Biochemist: The target is acyl carrier protein from Enterobacterales, and the binder is an 81-residue minibinder.

Target sequence: MNSSFSDGDTLNKEQNTTHQMRREARIRDILIDCLGCDEQDITPEKHLVDDLYADSVALIDMVIMISEKFKIEMTEKDFMHINTVKDLYRWTENHFQ

Starting binder: PREMMRYVRKAMKIGRDTGNPEFVRFLERIMEKLEEVEAEEDEEAAEDLAKGLANGLRILLAKAAKQDPKVRKRLEELAAQ

Backbone model:
Amino acid sequence: MNSSFSDGDTLNKEQNTTHQMRREARIRDILIDCLGCDEQDITPEKHLVDDLYADSVALIDMVIMISEKFKIEMTEKDFMHINTVKDLYRWTENHFQ
Amino acid sequence: PREMMRYVRKAMKIGRDTGNPEFVRFLERIMEKLEEVEAEEDEEAAEDLAKGLANGLRILLAKAAKQDPKVRKRLEELAAQ
């Protein structure tokens, strides 16, 4: 492949990173709305239930809002694998790449 | 949204008949949000909310069916109608 292909790959990576950072910020806004937590407490390693104190209603509200805002669908299997904030970030990243 | 409300009411009856009060409470929350869809004048906002509710409902039904085989059986019978 030529240098044009390499330049295209670099630009796509930077644009994808910027888009994902925006999606992650929107996810934090959703978590603030659903859980009432402070944005500074929402770090990737935090557990939604154990560290951010989500109950079952809040988790369903989260799914509803994510589906509404991003216009994507979360499967039951996806939901069962999402335990931390980082899991949410990875799930959204996978759907937009 | 009227179809989803009809389905949710039937699922609520299943929850009551099988002794699943938490499942019923979640469905009541879904019903409240469906009423918001009907009241929403912005068609795009209403559609987006309805799609989110359908997603949340699908996850809730799957969790309830995994936790209680009686709920699973009744939901399968409902889907076959």

Where is the site?

Structural biologist: It is a mostly helical surface running from target Ser56 to Met80, with both hydrophobic and charged side chains. Nothing here is measured: structures and outcomes alike are computed predictions.

Biochemist: With the starting binder as our working design, does L49V bind better or worse?

Structural biologist: Worse; predicted binding drops. Leu49, on binder helix 3, rests against target Glu68, and the mutant has no reliable pose. Valine may be too short to keep that contact.

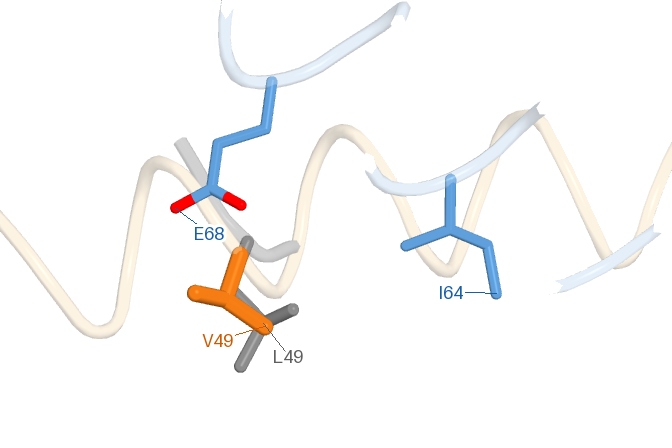
L49V near target Ile64 and Glu68, with the old side chain gray, the new one orange and target residues blue. These views use one predicted model apiece and draw its polar contacts as dashes; a bond that most other predictions lack is treated as absent in the text.

Biochemist: What is the expected outcome of G56I?

Structural biologist: Probably diminished binding. Binder Gly56, on helix 3, grazes target Ile60, Val63 and Ile64. With isoleucine the placement becomes uncertain, suggesting too little room for it, however hydrophobic the surroundings.

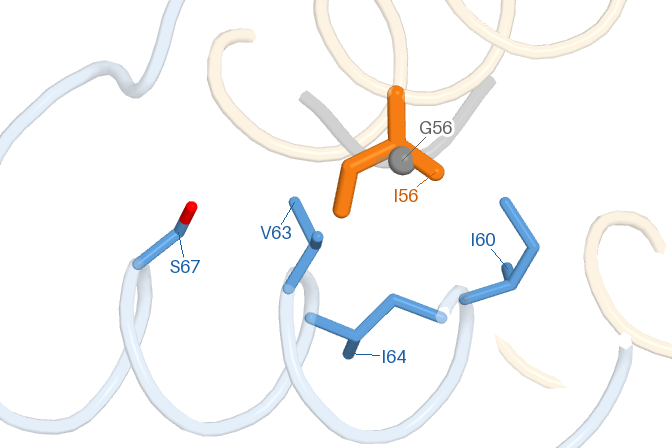
G56I with target Ile60, Val63, Ile64 and Ser67.

Biochemist: Should I expect I59R to boost binding?

Structural biologist: No, expect a decline. Ile59, on binder helix 3, nestles against target Ile60, Val63 and Phe79. The mutant finds no convincing fit, plausibly because burying a charge in that oily patch is costly.

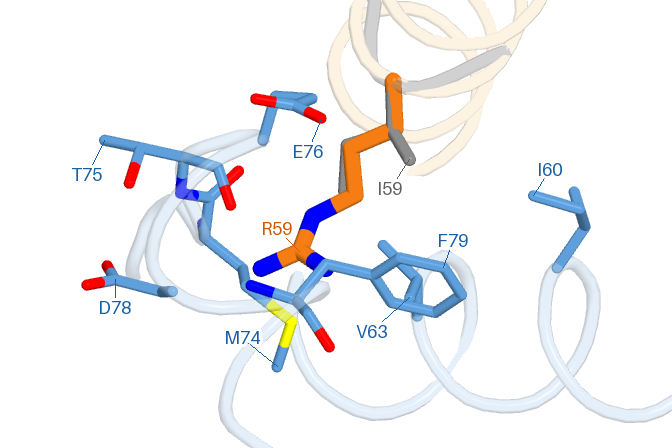
I59R laid onto the working design's pose, near target Ile60, Val63 and Phe79.

Biochemist: Would K33E lose grip on the target?

Structural biologist: Yes, its predicted grip loosens. Lys33, on binder helix 2, lies against target Ile64; with glutamate, the binder cannot be placed reliably. Glutamate offers less hydrocarbon and might be repelled by target Asp61.

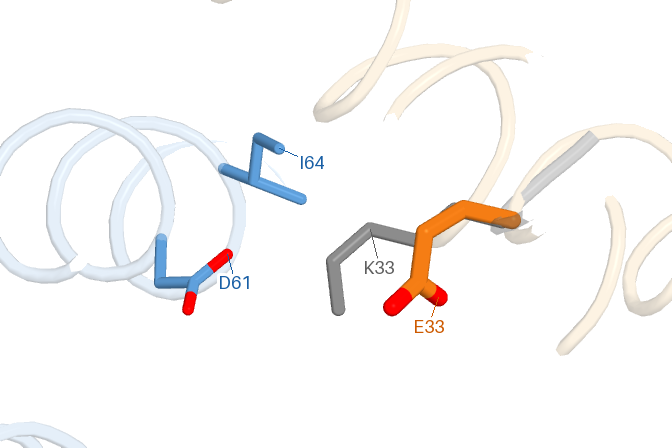
K33E laid onto the working design's pose, beside target Asp61 and Ile64.

Biochemist: Does I30M bind better or worse?

Structural biologist: Worse, by prediction. Binder Ile30, on helix 2, only brushes target Ile64, and the mutant's pose is uncertain. So faint a contact does not explain the drop.

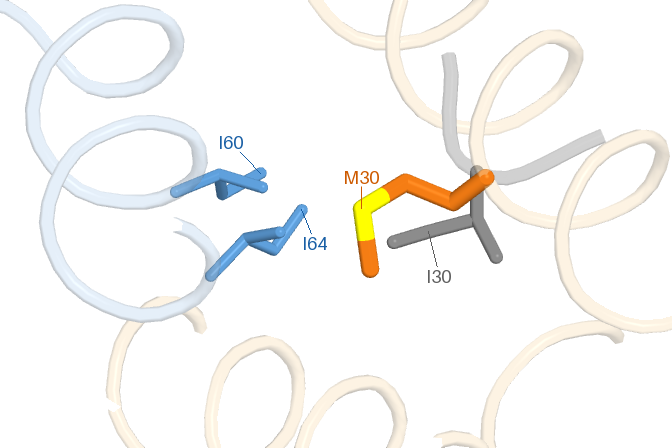
I30M with target Ile60 and Ile64.

Biochemist: What should I expect from N55L?

Structural biologist: Weaker predicted binding. Asn55, on binder helix 3, contacts target Ser67, Glu73 and Met74, hydrogen-bonding to the Met74 backbone. Leucine's side chain cannot make that bond, which may be why no dependable pose emerges.

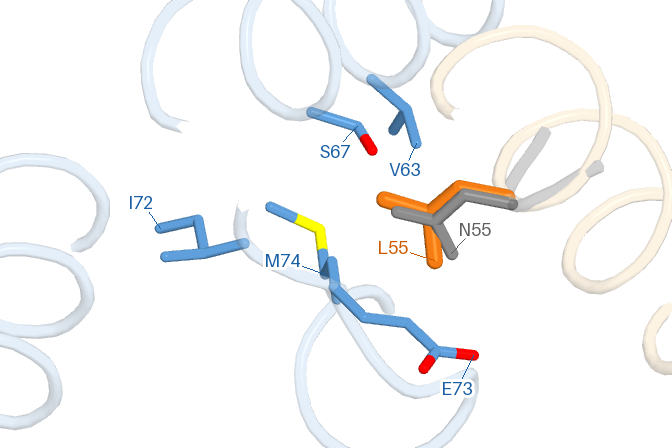
N55L laid onto the working design's pose, near target Ser67, Glu73 and Met74.

Biochemist: Would N55Q boost binding?

Structural biologist: No, expect a decline. Glutamine keeps the amide of binder Asn55, yet the docking is again uncertain. Its extra carbon presumably misaligns the amide with the target backbone.

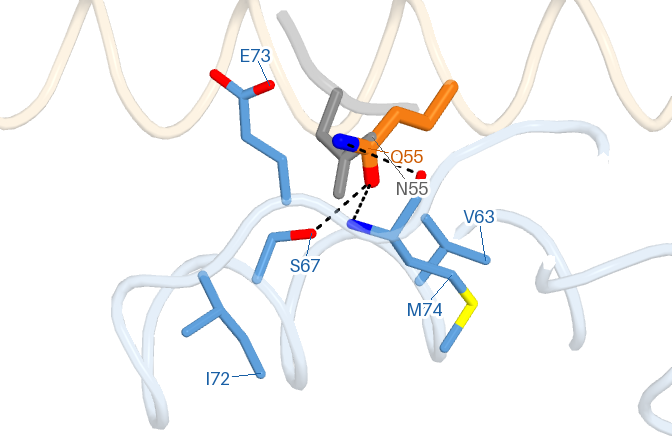
N55Q with target Ser67, Glu73 and Met74.

Biochemist: Would N55W lose grip?

Structural biologist: Yes, the modelled grip loosens, with no trustworthy pose. Tryptophan is probably too bulky to reproduce the backbone bond. All three replacements suggest that asparagine's size and polarity both matter. The working design is still the starting binder.

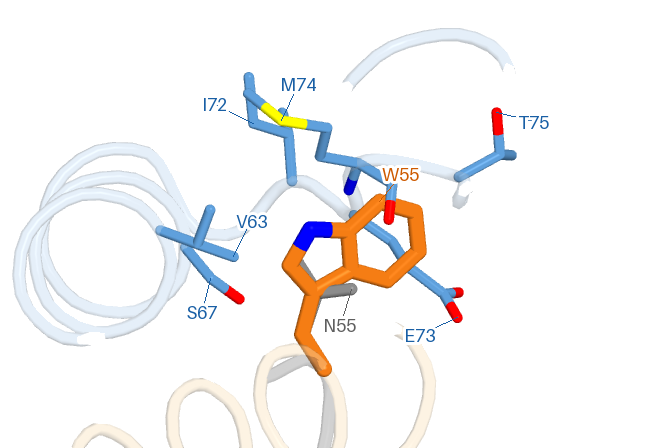
N55W laid onto the working design's pose, near target Ser67, Glu73 and Met74.

Biochemist: Is L53V better or worse?

Structural biologist: Far better; predicted binding improves greatly. Leu53, on binder helix 3, presses on target Ile64, whereas valine just skims it. I infer that the smaller side chain lets the helix seat more comfortably. This mutant becomes the working design.

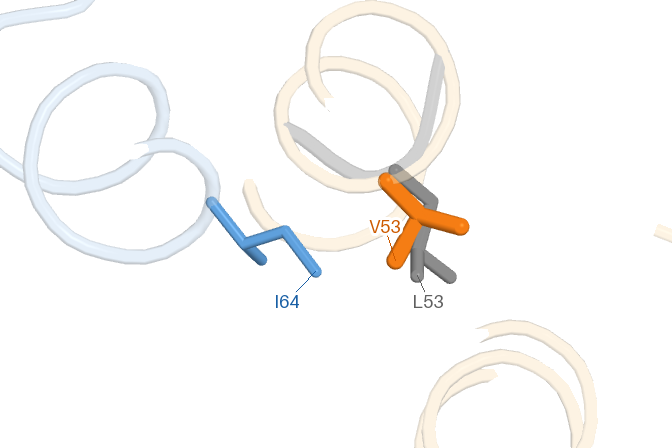
L53V beside target Ile64.

Biochemist: What is the expected outcome of G52K?

Structural biologist: Greatly diminished predicted binding, so glycine stays. Binder Gly52, on helix 3, lightly touches target Ile64, Ser67 and Glu68. Lysine leaves no credible pose, probably because a long side chain cannot fit where the helices approach closely.

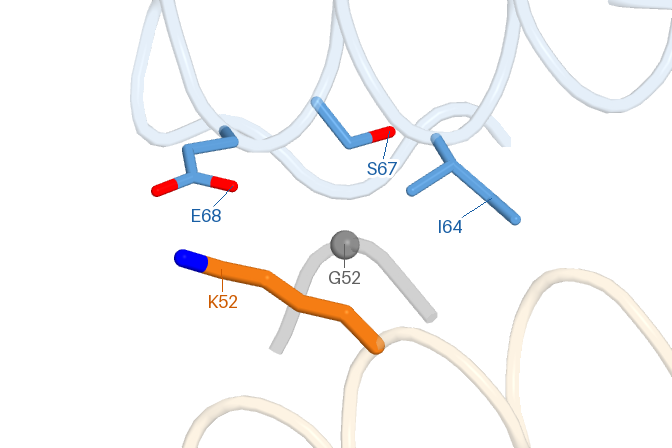
G52K with target Ile64, Ser67 and Glu68.

Biochemist: Should I expect a boost from K63V?

Structural biologist: Yes, a boost is predicted. Lys63, on binder helix 3, leans on target Phe79, while valine makes only glancing contact with target Met80. Removing a charge beside these hydrophobic residues may help. The working design is now L53V+K63V.

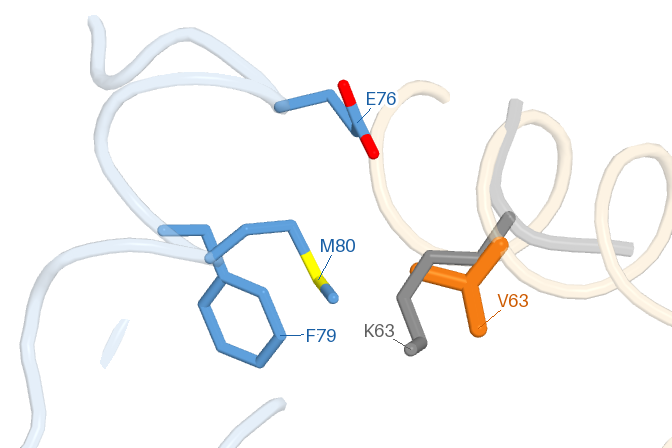
K63V with target Glu76, Phe79 and Met80.

Biochemist: Would F26V lose grip?

Structural biologist: No, its predicted grip tightens greatly. Phe26, on binder helix 2, contacts target Ser56 and Val57; valine keeps both and adds target Ile60. Binder Glu22 also gains contact with target Ser56, and binder Ile30 and Leu60 with target Ile60. The ring may have been propping the surfaces apart. F26V joins the working design.

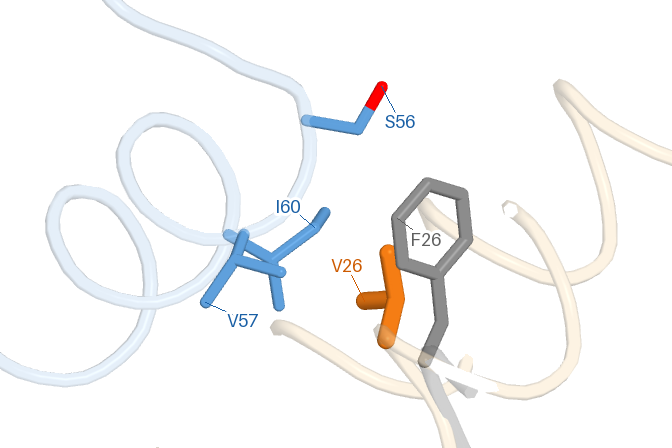
F26V with target Ser56, Val57 and Ile60.

Biochemist: Does R58K bind better or worse than that?

Structural biologist: Neither, predicted binding is about the same. At this position on binder helix 3, both residues form a salt bridge with target Glu73, so either positive charge seems adequate. Binder Leu60 loses contact with target Ile60 at no evident cost. Arginine stays.

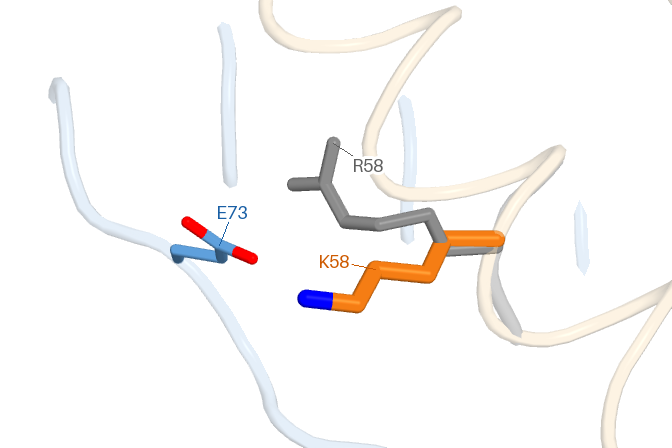
R58K beside target Glu73.

Biochemist: What is expected for E22T?

Structural biologist: Probably unchanged binding in the model. Glu22, on binder helix 2, touches and hydrogen-bonds to target Ser56, which threonine hardly reaches. That bond appears dispensable, perhaps because water can substitute. The working design keeps glutamate.

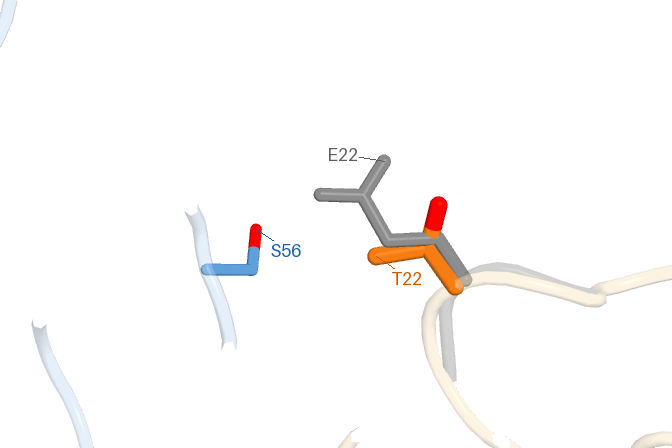
E22T beside target Ser56.

Biochemist: Should D48S boost binding?

Structural biologist: No, expect no change. Asp48, on binder helix 3, forms a salt bridge with target Lys71; serine merely brushes that lysine and target Glu68. Binder Glu44 also pairs with the lysine, which may cushion the loss. Aspartate stays.

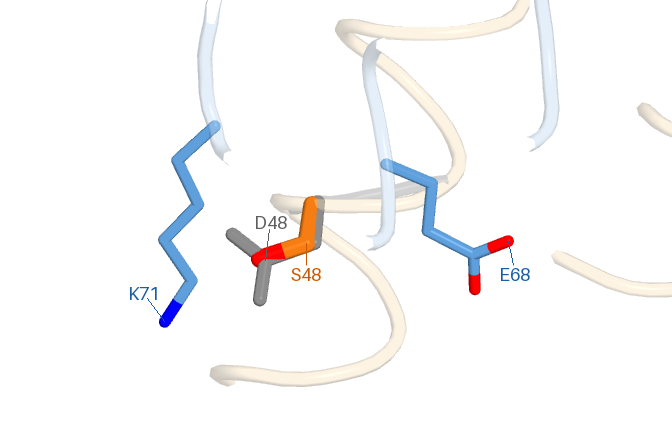
D48S with target Glu68 and Lys71.

Biochemist: Would I30V lose grip?

Structural biologist: No, its predicted grip stays about the same. Binder Ile30 now sits against target Ile60, and valine retains only a light touch, so full contact there seems unnecessary. The mutation is not carried forward.

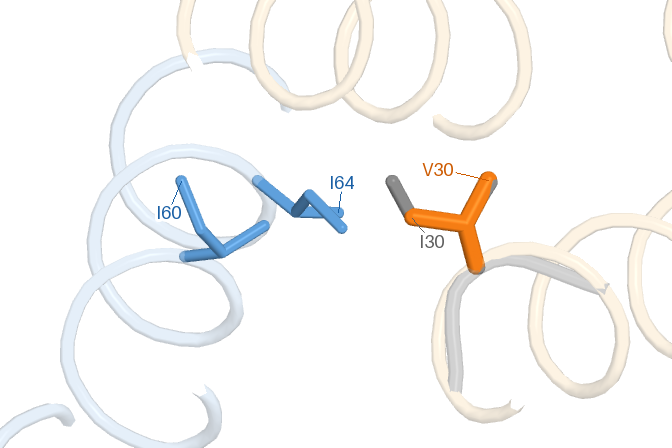
I30V with target Ile60 and Ile64.

Biochemist: Is I30L better or worse?

Structural biologist: Neither, by prediction, so isoleucine stays. Leucine grazes target Ile60 and Ile64. Binder Asn55 trades contact with target Ser67 for target Val63, and binder Leu60 parts from target Ile60. Branched aliphatic residues seem interchangeable here. Methionine fares worse, but in the starting binder, so that comparison is indirect.

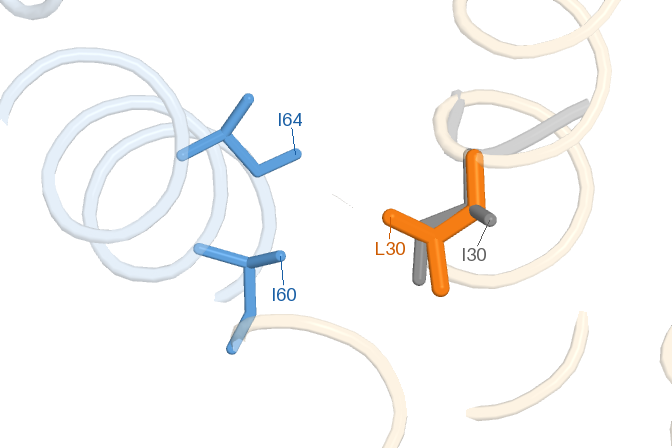
I30L with target Ile60 and Ile64.

Biochemist: Which design is best overall?

Structural biologist: F26V+L53V+K63V, which has a confidently modelled interface and is predicted to bind far better than the start.

Its sequence: PREMMRYVRKAMKIGRDTGNPEFVRVLERIMEKLEEVEAEEDEEAAEDLAKGVANGLRILLAVAAKQDPKVRKRLEELAAQ

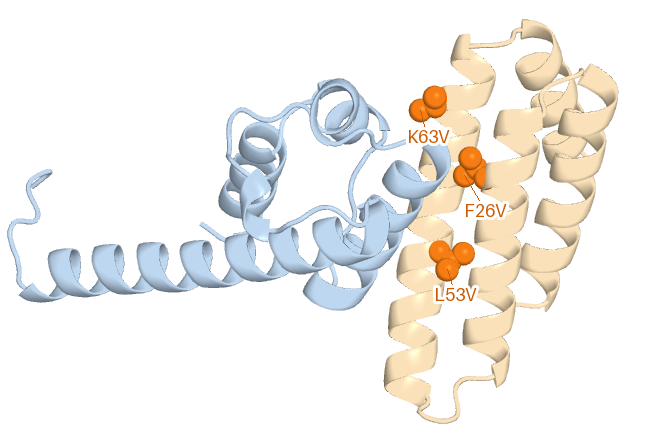
The whole final complex, target pale blue and binder pale orange, with the F26V+L53V+K63V side chains as orange spheres.

Biochemist: So what does this target want from a binder?

Structural biologist: The predictions favor compact hydrophobic side chains over the target's nonpolar patch. Binder Val26, Ile30 and Leu60 gather around target Ile60. Binder Ile59 covers target Val63, Met74, Thr75 and Phe79, and in the final complex binder Val63 also meets that phenylalanine. Facing target Ile64, they favor leaving room, with valine at binder position 53 and glycines at 52 and 56.

They also favor keeping binder Asn55, which bonds to the target's Met74 backbone, and binder Leu49 against target Glu68. Complementary charges surround this core: binder Arg29 with target Asp61, binder Arg58 with target Glu73, binder Lys66 with target Glu76, and binder Glu44 and Asp48 with target Lys71. Binder positions 22, 48 and 58 tolerate the polar replacements considered.

On the binder, the predictions argue against bulk at 52 and 56, the larger original residues at 26 and 53, positive charge at 59 or 63, and replacing Asn55. At least in the starting design, they also disfavor methionine at 30, glutamate at 33 and valine at 49.